The starting design is a minibinder of 81 residues that lays two helices against a largely helical target, a pentatricopeptide repeat-containing protein from rosids, or possibly one domain of it.

Target sequence: MGNRVDEAGSLWNMVLHTHSRSISKRLFSRMISLFYHHSMPDKIIEVFADMEELCVRPDENTVKKVTRAFQELGEEEKQKLVLRRYMSKWKYIHFNGE

Starting design: PSFPERIERAMREVRAFLRRFLAVVTDLLRSLAARVGGEDAEEARREAEREIAAFRRELEGTERAALAYLRRALRRHLRRQ

Co-folded model of the target and the binder:
Amino acid sequence: MGNRVDEAGSLWNMVLHTHSRSISKRLFSRMISLFYHHSMPDKIIEVFADMEELCVRPDENTVKKVTRAFQELGEEEKQKLVLRRYMSKWKYIHFNGE
Amino acid sequence: PSFPERIERAMREVRAFLRRFLAVVTDLLRSLAARVGGEDAEEARREAEREIAAFRRELEGTERAALAYLRRALRRHLRRQ
Repeated sequence: MGNRVDEAGSLWNMVLHTHSRSISKRLFSRMISLFYHHSMPDKIIEVFADMEELCVRPDENTVKKVTRAFQELGEEEKQKLVLRRYMSKWKYIHFNGE
Repeated sequence: PSFPERIERAMREVRAFLRRFLAVVTDLLRSLAARVGGEDAEEARREAEREIAAFRRELEGTERAALAYLRRALRRHLRRQ
């Protein structure tokens, strides 16, 4: 069963290599959720990097899972960058100007 | 192999690949549900099947888009013959 998680990752990478134009935002979110529930933070971050490369904007629930994955791996600065980028730029500006 | 033959092979490969991908995802989602015991086990199983269906819908959308692209490429080639 653990090898199935690695197999899912390999098949995902094949989809990205061959059919990236056909991938919906919902499919990215479902892949991240799959790896999230299997406790695979490194694979979550890999899928998230794929989203960014293809300019697919993650939804709020996906951002939460990604930030949790960075936190689990001790990547606090990357976690902060993701939150700043996707949780709203105007909230950062407005919040900081209090 | 000729261009039409390469396109037909590519379309078969898309279908086979996405079926295998769905099979792997199905196993992973069912394994999560299998970890839930007791009175919640039935609901966990139903939730897994709903998520499998949602995954299938997204992969079928990916398949349709990929096949449509390949069919357009084939149609363009045949028009030039």

Binder helix 1 runs along target Arg4, Leu11 and Val15 and reaches His38, while helix 2 covers target Ser22, Leu27 and Arg30. Every structure and binding effect described here is computed, not measured. Each step mutates the incumbent, the best design so far.

## Step 1: L32A

Binder Leu32 rests against target His37 and His38, so which is predicted to bind more strongly, L32A or the incumbent?

The incumbent is. Ala32 only grazes His38, suggesting that a methyl group is too short to cover the histidines. Binder Thr62 also loses its hydrogen bond to the backbone of target Ser22.

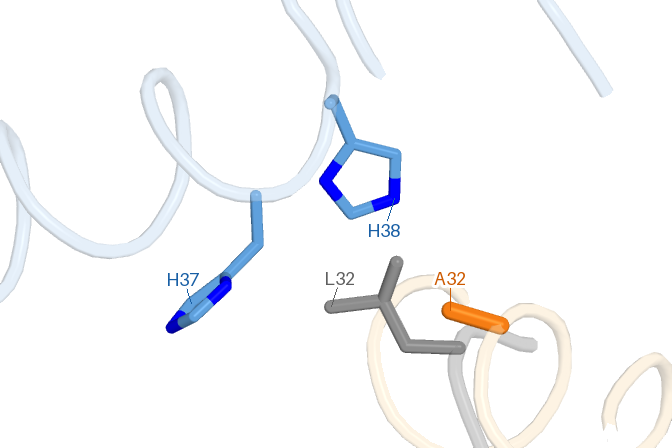
L32A beside target His37 and His38, with the old side chain gray, the new one orange and target residues blue. Each close-up shows one of several predicted models, with close polar atoms joined by dashes; the text goes by what most predictions agree on, which may be fewer bonds.

## Step 2: V24Y

Binder Val24 nestles among target Arg4, Glu7, Ala8 and Leu11. Does V24Y enhance predicted affinity?

No, it greatly diminishes it. The variant cannot be placed reliably on the target, probably because the tyrosine ring is too large for this niche.

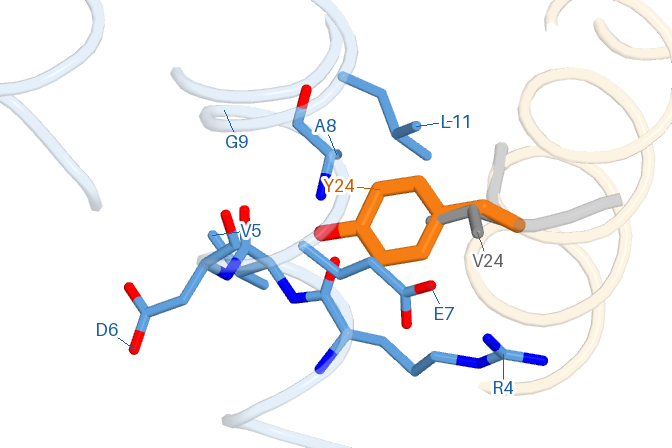
V24Y laid onto the incumbent's pose, near target Arg4, Glu7, Ala8 and Leu11.

## Step 3: Y69R

Binder Tyr69, on helix 2, makes no lasting target contact. Is predicted binding impaired by Y69R?

Not at all; it is enhanced, and Y69R is carried forward. Arg69 lies against target Arg21 and hydrogen-bonds to its backbone and to target Ser22. These contacts apparently outweigh the repulsion between the two arginines.

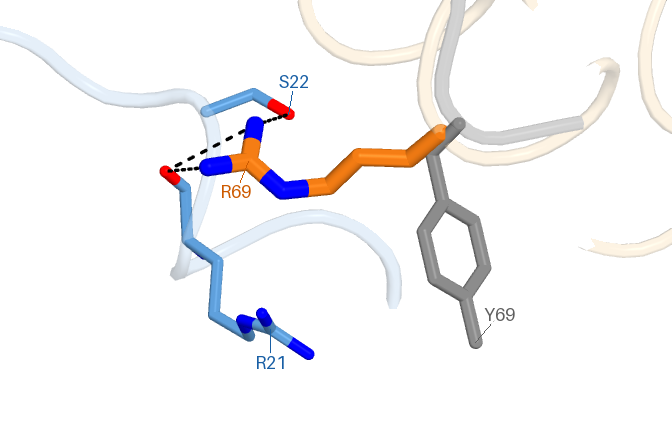
Y69R beside target Arg21 and Ser22.

## Step 4: F21V+R35S

Binder Phe21 covers target Leu11, Trp12, Val15 and Met31, while binder Arg35 brushes target His38. Does F21V+R35S weaken modelled binding?

Yes, severely. Val21 reaches only Leu11, Ser35 has no steady partner, and binder Arg57 comes near the like-charged target Arg30. Lost hydrophobic packing is the likeliest cause, though neither mutation is tested alone.

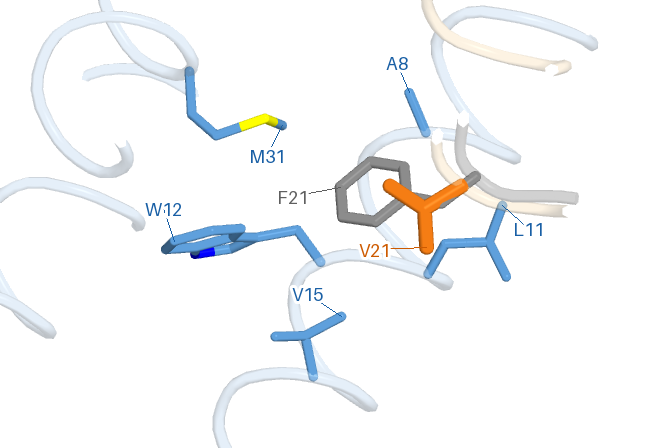
F21V among target Leu11, Trp12, Val15 and Met31.

## Step 5: R20M+F21N

Binder Arg20 forms a salt bridge with target Glu7 and touches Leu11, part of the patch under binder Phe21. Which should bind more strongly, R20M+F21N or the incumbent?

The incumbent is predicted to, by far. The variant has no dependable pose. Removing the charge while putting a polar amide against a hydrophobic surface plausibly undermines helix 1's grip.

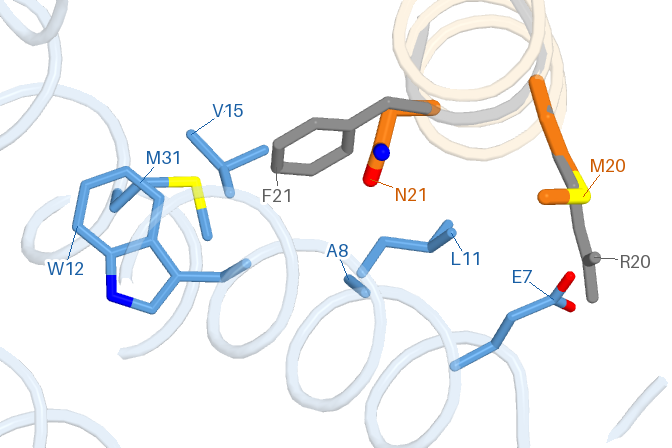
R20M+F21N laid onto the incumbent's pose, near target Glu7, Leu11, Trp12 and Met31.

## Step 6: V14T+F21L

Binder Val14 touches target His19, and binder Phe21 fills the hydrophobic patch. Does V14T+F21L show higher computed affinity?

Yes, and both mutations are kept. Thr14 adds a hydrogen bond to His19, and Leu21 meets target Ala8, Leu11 and Trp12. Binder Leu18 gains target Val15, while binder Phe17 loses Leu11. The benefit could come from the hydroxyl, leucine's fit or both.

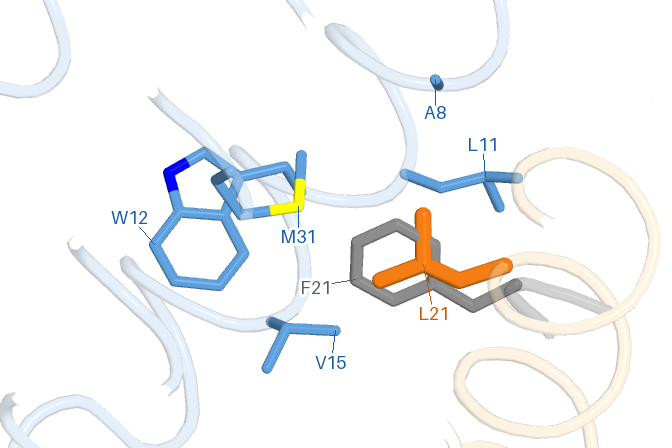
F21L among target Ala8, Leu11, Trp12, Val15 and Met31.

## Step 7: F17L

Binder Phe17 now leans only on target Met14. Is modelled binding impaired by F17L?

No, it improves, and F17L joins the incumbent. Leu17 contacts target Leu11, Met14 and Val15, although binder Leu21 loses target Ala8. A branched side chain seems to fit this helical surface better than a flat ring.

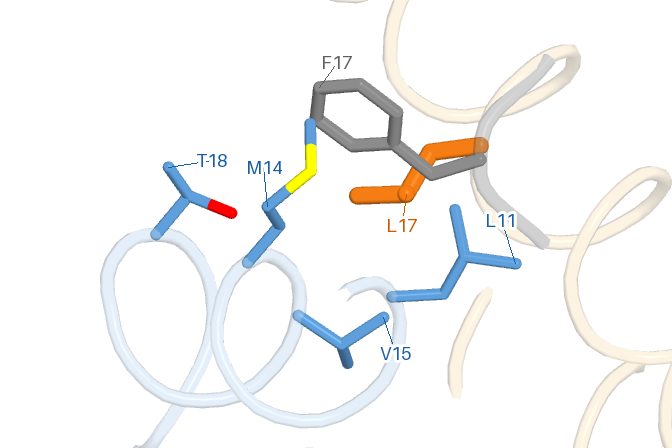
F17L beside target Leu11, Met14, Val15 and Thr18.

## Step 8: A23G

Binder Ala23 just brushes target Arg4. Does A23G weaken predicted binding?

No, binding looks unaffected, and the incumbent stays. Gly23 makes the same marginal contact, so the methyl group probably contributes little.

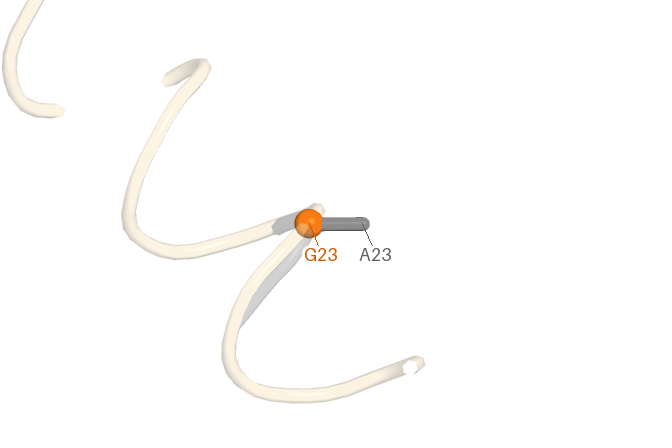
A23G, with no target residue close enough to be drawn.

## Step 9: L32E+L59R

Binder Leu32 covers target His37 and His38, and binder Leu59 meets target Leu27. How does L32E+L59R rank against the incumbent?

The incumbent has the stronger predicted binding. Glu32 hardly reaches His38, Arg59 finds no steady partner, and binder Leu28 loses its backbone hydrogen bond to His38. Both sites seem to prefer leucine to a charged residue, though their effects are not separated.

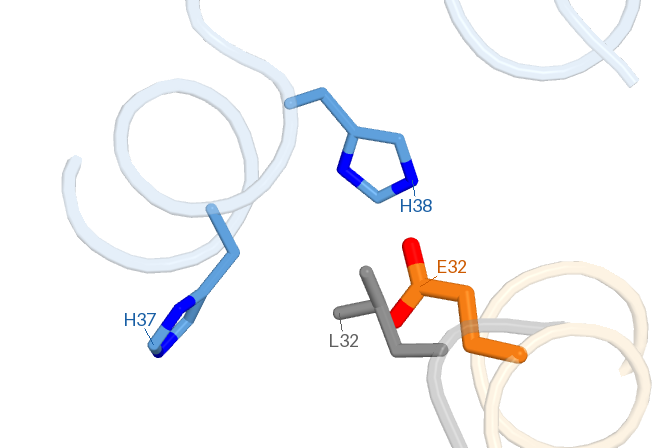
L32E beside target His37 and His38.

## Step 10: L21W

Binder Leu21 now rests on target Leu11 alone. Does L21W enhance computed affinity?

No, it diminishes it. Trp21 reaches target Leu11, Trp12, Val15, Leu27 and Met31, but binder Leu17 loses Leu11. The large indole may gain its contacts at the expense of neighbouring packing.

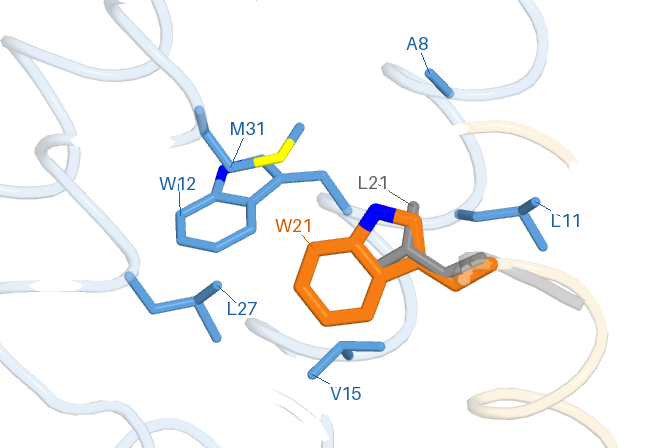
L21W among target Leu11, Trp12, Val15, Leu27 and Met31.

## Step 11: E51D

Binder Glu51 forms a salt bridge with target Arg30. Is predicted binding impaired by E51D?

No, it is preserved, though the mutation is not adopted. The shorter Asp51 scarcely reaches Arg30, which suggests that this bridge is dispensable.

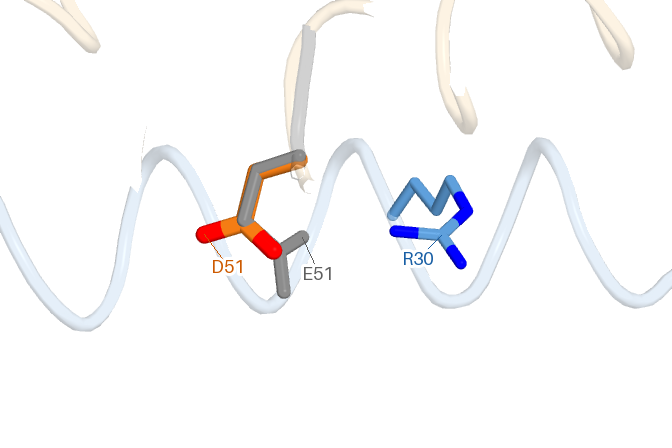
E51D beside target Arg30.

## Step 12: L32A+A65S

Binder Leu32 sits on target His37 and His38, and binder Ala65 on target Ser22. Does L32A+A65S weaken modelled binding?

No, it looks about the same, and the incumbent stands. Ala32 again only skims His38, while Ser65 hydrogen-bonds to Ser22. That bond may offset the loss, although L32A was tested alone only in an earlier design.

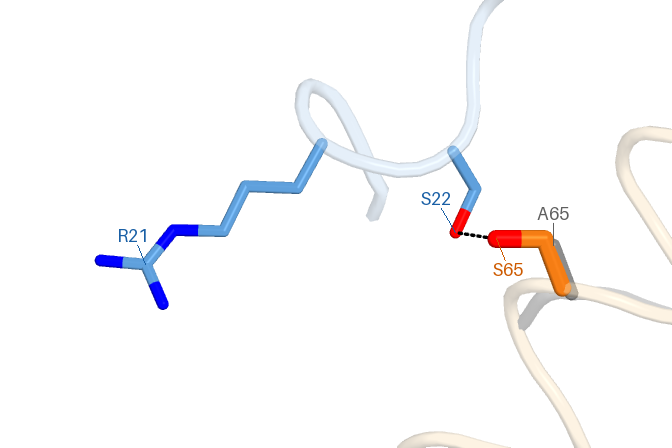
A65S beside target Arg21 and Ser22.

## Step 13: R20K+L32F

Binder Arg20 now touches just target Leu11, while binder Leu32 spans target His37 and His38. Which is expected to bind more strongly, R20K+L32F or the incumbent?

Neither; they look equivalent, so the incumbent remains. Lys20 keeps Leu11 and forms a salt bridge with target Glu7, Phe32 holds only His37, and binder Glu51 loses its bridge. Gains and losses may cancel.

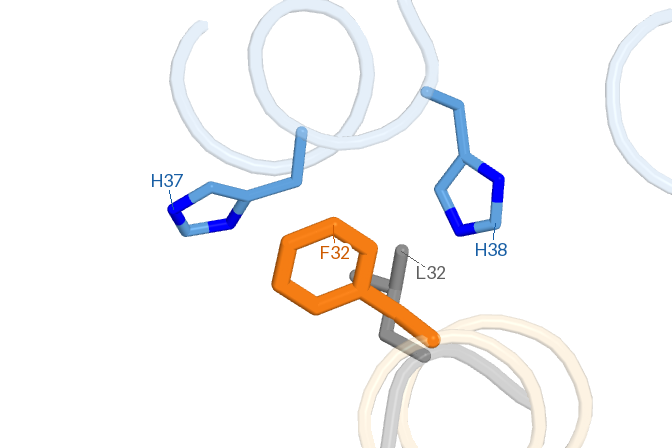
L32F beside target His37 and His38.

## Step 14: R35Y

Binder Arg35 lightly touches target His37 and His38. Does R35Y raise predicted affinity?

No, it is comparable, and Arg35 stays. Tyr35 makes no lasting contact, consistent with a position at the edge of the interface.

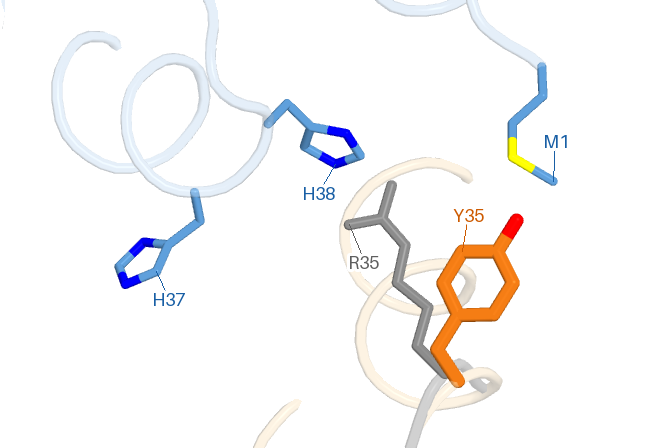
R35Y near target Met1, His37 and His38.

## Step 15: L59W

Binder Leu59 lies against target Leu27. Is computed binding impaired by L59W?

Yes, it is. Trp59 keeps Leu27 and adds target Met31, and binder Leu21 and Val25 gain packing too. The contacts do not explain the decline.

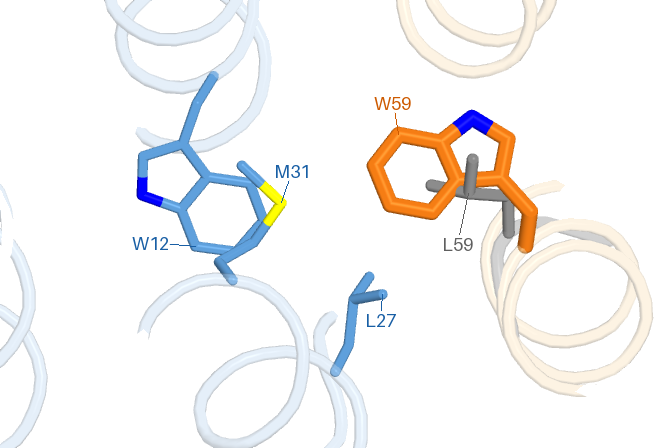
L59W among target Trp12, Leu27 and Met31.

## Step 16: V24K+A66N

Binder Val24 occupies the niche by target Ala8. Binder Ala66 touches target His19, and its backbone hydrogen-bonds to target Ser22. Does V24K+A66N weaken predicted binding?

Yes, drastically. No reliable pose emerges. Either larger side chain might crowd the interface, and the V24Y result makes Lys24 a plausible cause.

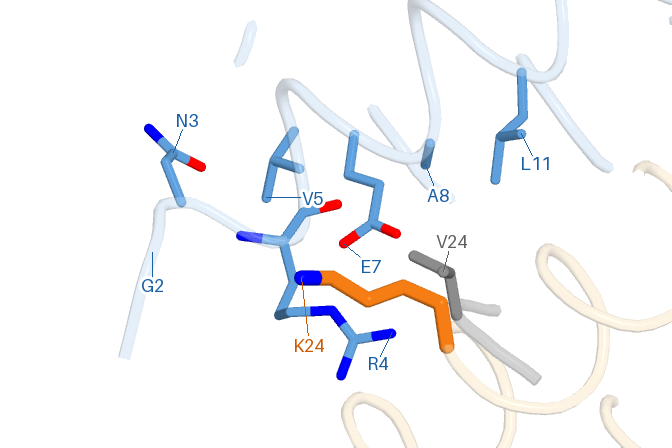
V24K laid onto the incumbent's pose, near target Arg4, Glu7, Ala8 and Leu11.

## Step 17: T14V+F55L

Binder Thr14 hydrogen-bonds to target His19, and binder Phe55 spans target Leu27, Arg30 and Met31. Which has the stronger modelled binding, T14V+F55L or the incumbent?

The incumbent does. Val14 touches His19 without the hydrogen bond, Leu55 retains only Arg30, and binder Leu32 loses both its histidine contacts. The missing hydroxyl, the missing ring or both may be responsible.

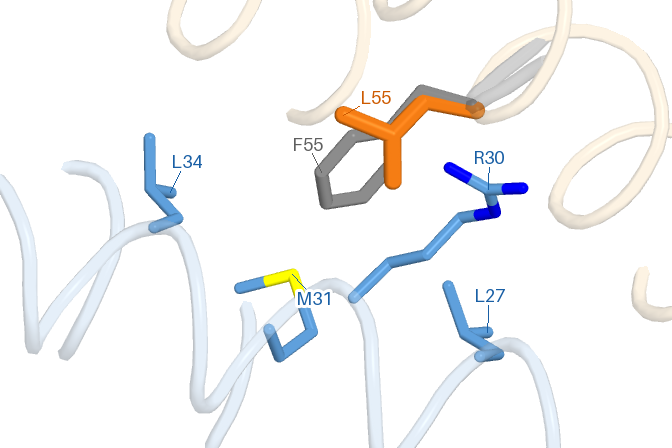
F55L among target Leu27, Arg30, Met31 and Leu34.

## What the target wants

The best design overall carries V14T+F17L+F21L+Y69R. It is predicted to bind far better than the start, and its interface is modelled with confidence.

Final design: PSFPERIERAMRETRALLRRLLAVVTDLLRSLAARVGGEDAEEARREAEREIAAFRRELEGTERAALARLRRALRRHLRRQ

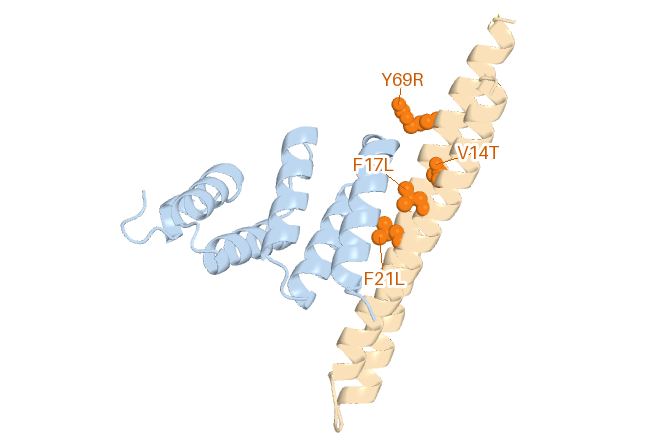
The final complex, with the target pale blue, the binder pale orange and the side chains of V14T+F17L+F21L+Y69R as orange spheres.

The predictions favor a fitted hydrophobic core. On binder helix 1, that means leucines at 17 and 21 around target Leu11, a compact valine at 24, and leucine or perhaps phenylalanine at 32 against target His37. On helix 2, Leu59 and probably Phe55 suit the surface around target Leu27. Binder Asp27 and Leu28 also contact the target but are untested.

Around this core, the predictions favor polar groups: arginine at 69 beside the target's Arg21 loop, and possibly threonine at 14 for target His19. Binder positions 23, 35 and 51 tolerate the single mutations tried.

They argue against tyrosine or lysine at 24, tryptophan at 21 or 59, and valine or asparagine at 21. Alanine at 32 without compensation and charges at 32 and 59 also look unfavorable, though several of these warnings rest on paired mutations.